A binder for this site on an HD/PDEase domain-containing protein from Eubacteriales faced a mixed chemical problem. Helices presented greasy side chains beside acidic ones, while loops offered charges and backbone groups that are costly to bury without hydrogen-bond partners.

Target sequence: MEMEQIMKQHRKMFQYVEEMLYSYDRRKGDKSKNKIEYDRYAHTLRVYQWMLRITRELKDDSLDVESLKIATIFHDVGYAVQGDEGHAKESAAICRDYLERRPYTPEQIDFICYLILEHPNKRLLHEKTTPLELVVLMEADMLDDTGAMGIVLDSWITSKEENPSFNEVCRHFEKYTYRHMKQMDFVTAPGKRFWHEKRTLVYEFLRQYRRDLGLMD

Starting nanobody: EVQLVESGGGLVQAGGSLRLSCAASGFSVKFQNMTWYRQAPGKEREWVAAIKNNGKLSYADSVKGRFTISRDNSKNTVYLQMNSLKPEDTAVYYCNVRFTAGSRGPEHYWGQGTQVTVSS

Co-folded model of the target and the binder:
Amino acid sequence: MEMEQIMKQHRKMFQYVEEMLYSYDRRKGDKSKNKIEYDRYAHTLRVYQWMLRITRELKDDSLDVESLKIATIFHDVGYAVQGDEGHAKESAAICRDYLERRPYTPEQIDFICYLILEHPNKRLLHEKTTPLELVVLMEADMLDDTGAMGIVLDSWITSKEENPSFNEVCRHFEKYTYRHMKQMDFVTAPGKRFWHEKRTLVYEFLRQYRRDLGLMD
Amino acid sequence: EVQLVESGGGLVQAGGSLRLSCAASGFSVKFQNMTWYRQAPGKEREWVAAIKNNGKLSYADSVKGRFTISRDNSKNTVYLQMNSLKPEDTAVYYCNVRFTAGSRGPEHYWGQGTQVTVSS
Repeated sequence: MEMEQIMKQHRKMFQYVEEMLYSYDRRKGDKSKNKIEYDRYAHTLRVYQWMLRITRELKDDSLDVESLKIATIFHDVGYAVQGDEGHAKESAAICRDYLERRPYTPEQIDFICYLILEHPNKRLLHEKTTPLELVVLMEADMLDDTGAMGIVLDSWITSKEENPSFNEVCRHFEKYTYRHMKQMDFVTAPGKRFWHEKRTLVYEFLRQYRRDLGLMD
Repeated sequence: EVQLVESGGGLVQAGGSLRLSCAASGFSVKFQNMTWYRQAPGKEREWVAAIKNNGKLSYADSVKGRFTISRDNSKNTVYLQMNSLKPEDTAVYYCNVRFTAGSRGPEHYWGQGTQVTVSS
């Protein structure tokens, strides 16, 4: 399904978040000119697609897909304020302000803001009382920047460092990407399957890349 | 430990009202899918009303306009306000919570039930 069709239902929300995130990126561009540009809006779009893929395969009629969609659109918008560890709190505040001016009930707004606020708290992933919508948002967020995308992104980041080399790319994969992926855990059946596919690709890539570099036979 | 305790049942004349309570412990009712069911003698348990994690309400056709489900987060309690009661509403009413997070899949927890008897 094409991104334009996916975004049609909430086009104004996507436009609002896009405008906020790109305004912030332009203000902060000076210090990061020679670093890879992490496009936070593009990240949001990819996480939205992962959320849809997981939701489609779960086929759980109790899932509040509307609230989940809105939470996903706004989950990182708080980077427009200061781009730090407080982004979830700022994202929830921005989303609340946006929704309160529109015909959403206070209860739905509270639920959406809860999803946004808690999405970084990955410890909740394994708690049985965690709403399934939060689990899906967290899993979609964790799937982004991994697998093929992770390989490309990490290679690009390493190429911008002062002393880039093929061996340095390999060390970055071993120390950060591969190790991080081994520690991640997923709980939904579709989440586990997507994660397995991504992990398998990175493991095989690294194995072959080490051979190419002469670090193994 | 997850527990649900229903109360507020009793005998009432047709046309009367009752309010059932479901007191929860071991979890917060806020942002949970909470449901009332009922079971009349010799019949299967039937769905009555639900309040979703986002606050949206839903009702079986047989009770729409007469029953209202609500939630009080400060008391960790879900209510079923039953108005314009009919003899066919006579049943044991059960509260239910469904958890779907984690690797175990859906888990349902039930209360012991509370009897509602509507006399003609």

Residues are numbered sequentially along each chain, without an antibody numbering scheme. All structures and effects were computed, and none was measured experimentally. Each trial mutated the template, meaning the best nanobody so far, and was compared with it.

## Trial 1: positions 32 and 99

Arginine in place of Gln32 (CDR1), with glycine in place of Phe99 (CDR3), gave a better predicted binder, which became the template. Arginine kept glutamine's hydrogen bond to the backbone of target Thr129, added another to that residue, and packed against it and Pro131. Glycine gave up phenylalanine's packing on target Lys128 and Thr129.

The pose shifted: binder Val97 met Thr129, and binder Thr100 hydrogen-bonded to the Lys128 backbone, although binder Tyr109 lost its bond to Lys128. Removing the ring may have let CDR3 settle closer, but neither mutation was tested alone.

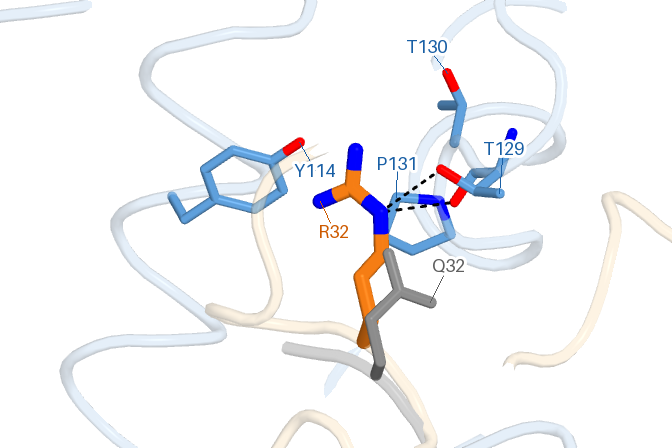
Arginine in place of Gln32 near target Thr129 and Pro131, with the old side chain gray, the new one orange and target residues blue. The close-ups each come from a single predicted structure, whose polar contacts are dashed; a bond that most other predictions lack is treated as absent in the text.

## Trial 2: positions 54 and 109

Lysine in place of both Asn54 (CDR2) and Tyr109 (CDR3) was predicted to be severely damaging. No reliable pose emerged. Asparagine had hydrogen-bonded to target Asp64 and touched Phe111, while tyrosine had rested on target Lys128 and Thr129. A positive charge beside Lys128 may have been repelled.

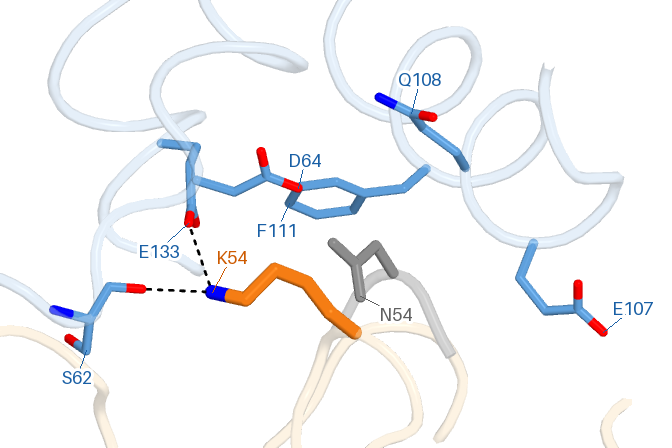
Lysine in place of Asn54 near target Asp64, Gln108 and Phe111.

## Trial 3: positions 32 and 54

With leucine in place of Arg32 and aspartate in place of Asn54, predicted binding was much weaker. The complex could not be modelled confidently. Leucine's side chain cannot reproduce arginine's hydrogen bonding to target Thr129, and aspartate would bring a negative charge toward target Asp64. Either could have been responsible.

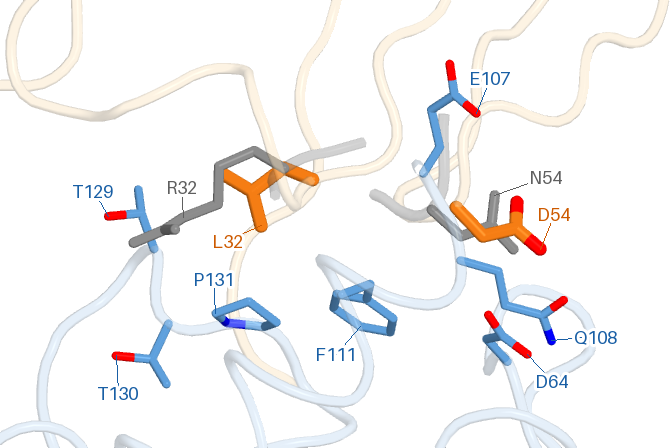
Leucine in place of Arg32 and aspartate in place of Asn54, with target Asp64, Phe111 and Thr129.

## Trial 4: positions 53 and 101

Phenylalanine in place of Asn53 (CDR2) and serine in place of Ala101 (CDR3) brought a large predicted loss. The nanobody's placement became uncertain. Asn53 had packed on target Phe111 and hydrogen-bonded to Glu133, a bond the bulkier ring cannot make. Ala101 had only grazed target Asp60, Leu132 and Thr188, so serine's role was unclear.

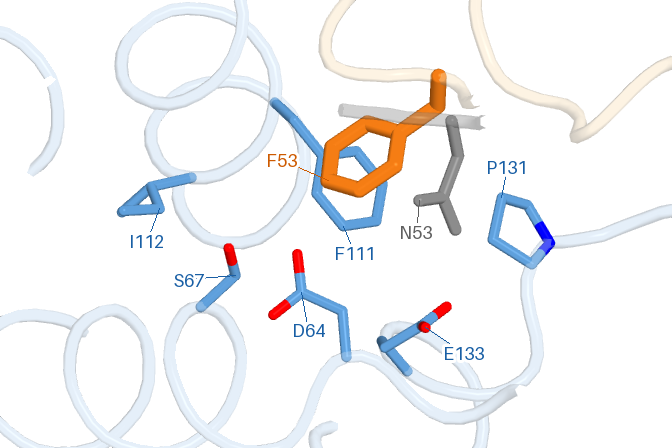
Phenylalanine in place of Asn53, laid onto the template's pose, near target Phe111 and Glu133.

## Trial 5: positions 103 and 109

Valine in place of Ser103 (CDR3), alongside lysine in place of Tyr109, made a far poorer predicted binder. No convincing pose remained. Serine had lain against target Val187, where a branched side chain might crowd the loop. Lysine at 109 had now featured in two losses, always with another mutation.

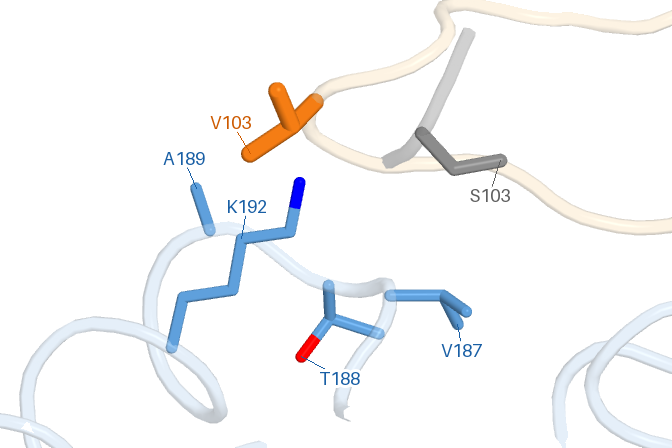
Valine in place of Ser103 near target Val187 and Lys192.

## Trial 6: positions 31 and 109

A variant with leucine in place of Phe31 (CDR1) and tryptophan in place of Tyr109 was expected to be a much weaker binder. It lacked a dependable pose. Phe31 had packed on target Asp110, Phe111 and Tyr114, a largely aromatic patch that leucine might cover less well. Tryptophan may have been too large against target Lys128 and Thr129.

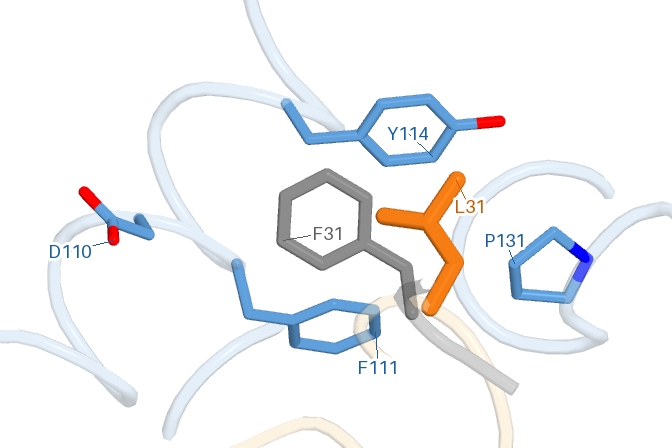
Leucine in place of Phe31 near target Asp110, Phe111 and Tyr114.

## Trial 7: positions 31 and 32

Tyrosine in place of Phe31 and glutamine in place of Arg32 produced a steep predicted loss. Again the pose was uncertain. Tyrosine's hydroxyl may have fitted poorly against target Phe111 and Tyr114. Glutamine had bonded to target Thr129 in the starting design, but without arginine's additional packing.

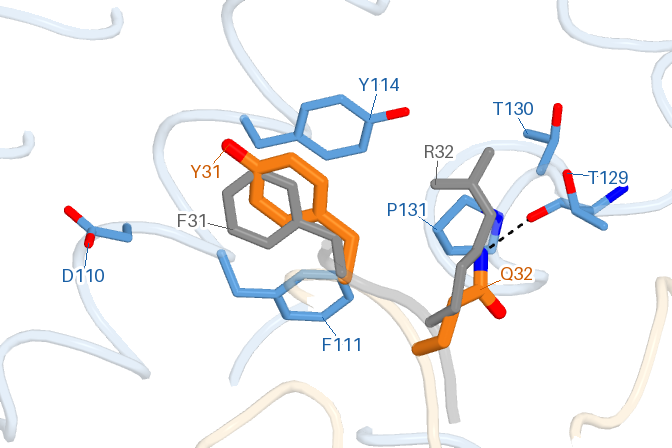
Tyrosine in place of Phe31 and glutamine in place of Arg32, with target Phe111, Tyr114 and Thr129.

## Trial 8: positions 32 and 109

Predicted binding was far weaker with serine in place of Arg32 and arginine in place of Tyr109. No trustworthy arrangement was found. Both original residues had contacted target Thr129. Serine was probably too short to substitute, and arginine would again put a positive charge near target Lys128.

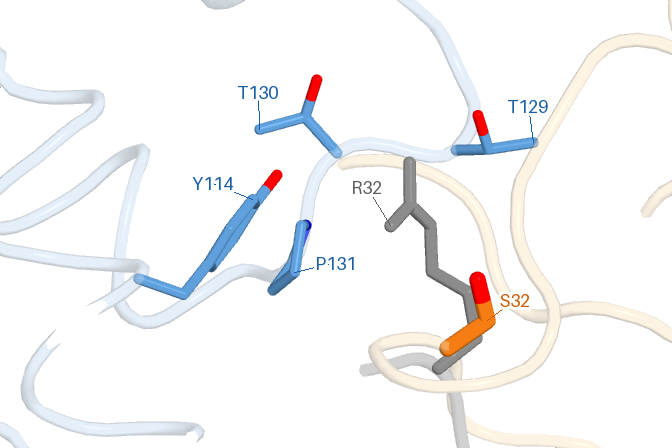
Serine in place of Arg32 near target Thr129 and Pro131.

## Trial 9: positions 32 and 103

Serine in place of Arg32, now with proline in place of Ser103, was predicted to be highly damaging. Ser32 merely brushed target Thr129, without arginine's hydrogen bonds, and proline lost serine's contact with target Val187. Binder Val97 and Tyr109 also left Thr129. New packing of binder Arg98 on target Ser62 apparently could not compensate.

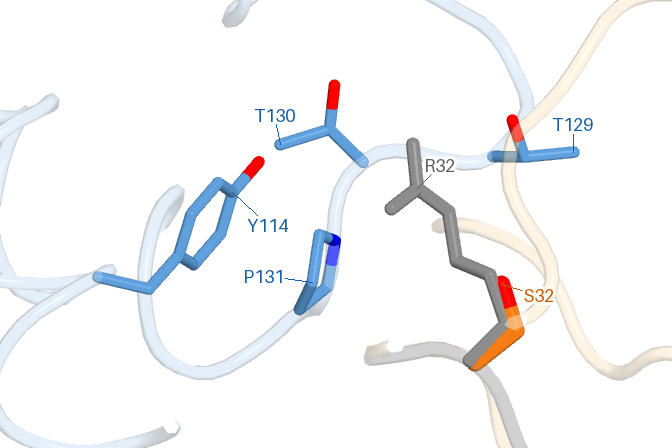
Serine in place of Arg32, with target Tyr114, Thr129 and Pro131.

## Trial 10: positions 32 and 99

Proline in place of Arg32 and leucine in place of Gly99 yielded a much poorer predicted binder. Its pose was unresolved. Proline has no hydrogen-bond donor for target Thr129. Glycine had scarcely touched target Lys128, and leucine might have obstructed the shifted pose, although the starting pose had accommodated phenylalanine.

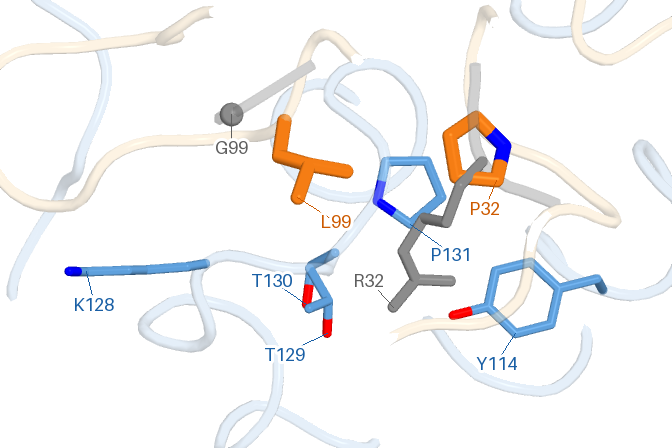
Proline in place of Arg32 and leucine in place of Gly99, with target Lys128, Thr129 and Pro131.

## Trial 11: positions 32 and 102

Isoleucine in place of Arg32, with alanine in place of Gly102 (CDR3), led to a large predicted loss. Isoleucine still packed on target Thr129 but made no hydrogen bonds, suggesting that packing alone was insufficient. Alanine lost glycine's backbone bond to target Ala189 and only skimmed Leu58 and Thr188. Binder Asn54 and Tyr109 also lost their respective packing on target Phe111 and Thr129.

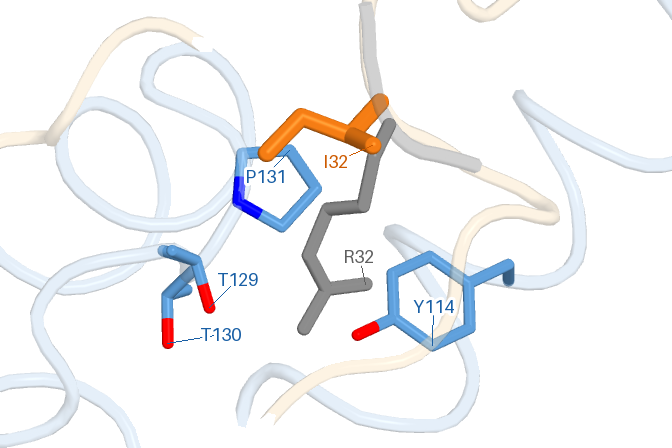
Isoleucine in place of Arg32 near target Thr129 and Pro131.

## Trial 12: positions 100 and 102

Aspartate in place of Thr100 (CDR3) and glutamine in place of Gly102 left predicted binding much weaker. No pose could be assigned with confidence. Thr100 had hydrogen-bonded to the backbone of target Lys128 and Thr130, and a carboxylate cannot donate hydrogen bonds as threonine's hydroxyl does. Glutamine may also have been too bulky near target Ala189.

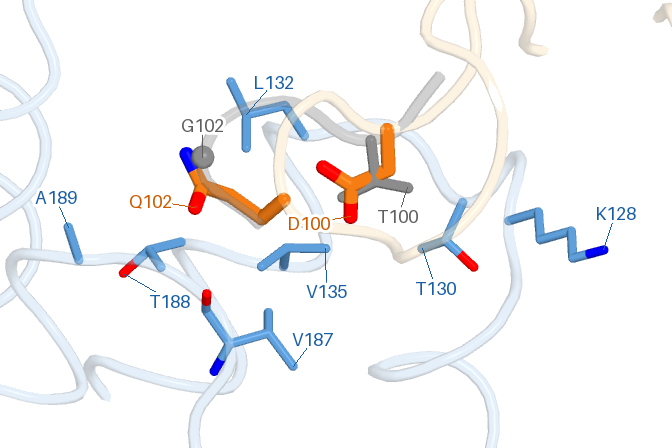
Aspartate in place of Thr100 and glutamine in place of Gly102, with target Lys128, Thr130 and Ala189.

## Trial 13: positions 32 and 53

The nanobody with tryptophan in place of Arg32 and glycine in place of Asn53 was expected to be a far weaker binder. It had no credible pose. A rigid indole probably could not mimic arginine's flexible reach to target Thr129, and glycine removed the side chain that had met target Phe111 and Glu133.

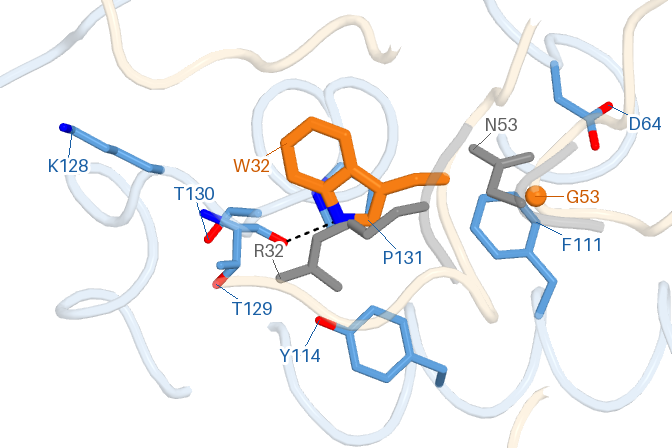
Tryptophan in place of Arg32 and glycine in place of Asn53, with target Phe111, Thr129 and Pro131.

## Trial 14: positions 54 and 102

Proline in place of Asn54 and serine in place of Gly102 brought a predicted gain, and both entered the template. Proline traded the hydrogen bond to target Asp64 for packing on Asp64 and Gln108, while still touching Phe111. Considering the earlier lysine and aspartate, a compact, neutral residue may suit this position.

Ser102 lost the backbone bond to target Ala189, so that loss alone seems not to explain trial 11. Meanwhile, binder Ser103 gained a backbone bond to target Val187 and packing on Lys192, and binder Thr100 bonded to the backbone of target Thr129. The two mutations' contributions could not be separated.

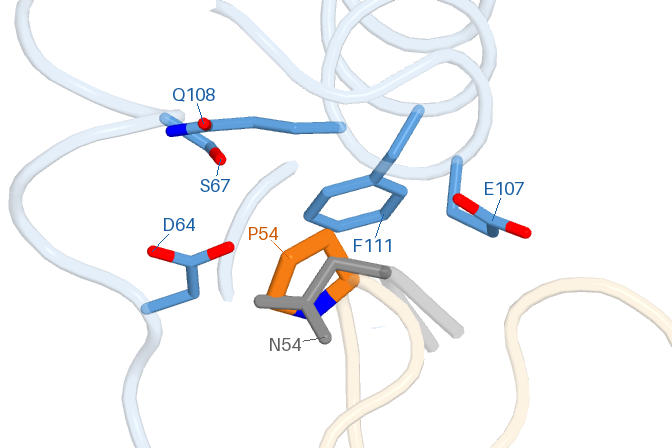
Proline in place of Asn54 near target Asp64, Gln108 and Phe111.

## Trial 15: positions 101 and 108

Methionine in place of Ala101 and tyrosine in place of His108, both in CDR3, were together predicted to be advantageous and were carried forward. Where alanine had made only glancing contacts, methionine packed on target Leu58, Leu132 and Thr188, plausibly filling a nonpolar hollow. Binder Thr100 gained packing on target Thr130, and binder Ser103 a hydrogen bond to target Lys192. Neither residue at 108 made steady target contact, so methionine was the likelier contributor, though it was not tested alone.

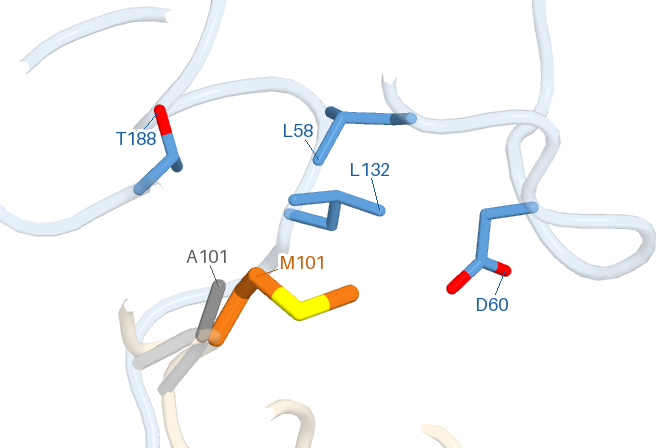
Methionine in place of Ala101 near target Leu58, Leu132 and Thr188.

## What the target wants

The best design combined Arg32, Pro54, Gly99, Met101, Ser102 and Tyr108. It was a far better predicted binder than the start, with a confidently modelled interface.

Final nanobody: EVQLVESGGGLVQAGGSLRLSCAASGFSVKFRNMTWYRQAPGKEREWVAAIKNPGKLSYADSVKGRFTISRDNSKNTVYLQMNSLKPEDTAVYYCNVRGTMSSRGPEYYWGQGTQVTVSS

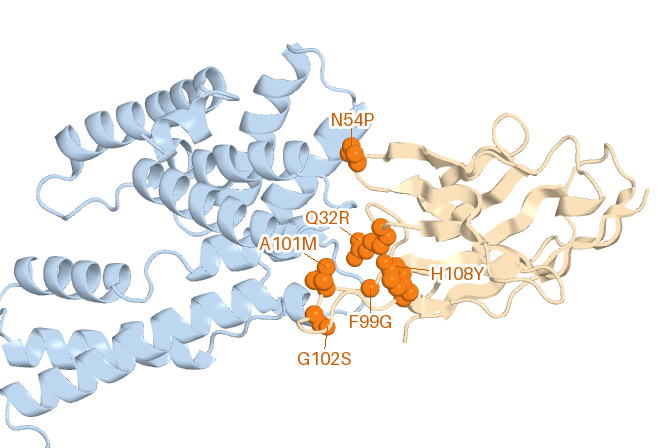
The final complex, with the target pale blue, the binder pale orange and side chains differing from the start as orange spheres.

The predictions favored hydrogen-bond donors along the target loop from Glu127 to Pro131, supplied by binder Arg32 and Thr100, with Val97 and Tyr109 packing alongside. Around target Phe111, they favored phenylalanine at binder position 31, asparagine at 53 and compact proline at 54. CDR3 did best with small residues at 99 and 102, a long nonpolar side chain at 101, and serine at 103 facing target Val187 and Lys192. Binder Arg98, never mutated, retained its salt bridge to target Asp60.

The predictions argued against replacing Arg32, Phe31, Asn53 or Tyr109, placing charges at binder positions 54, 100 or 109, and adding bulk at 103. Because mutations always came in pairs, these preferences remain inferences about individual positions.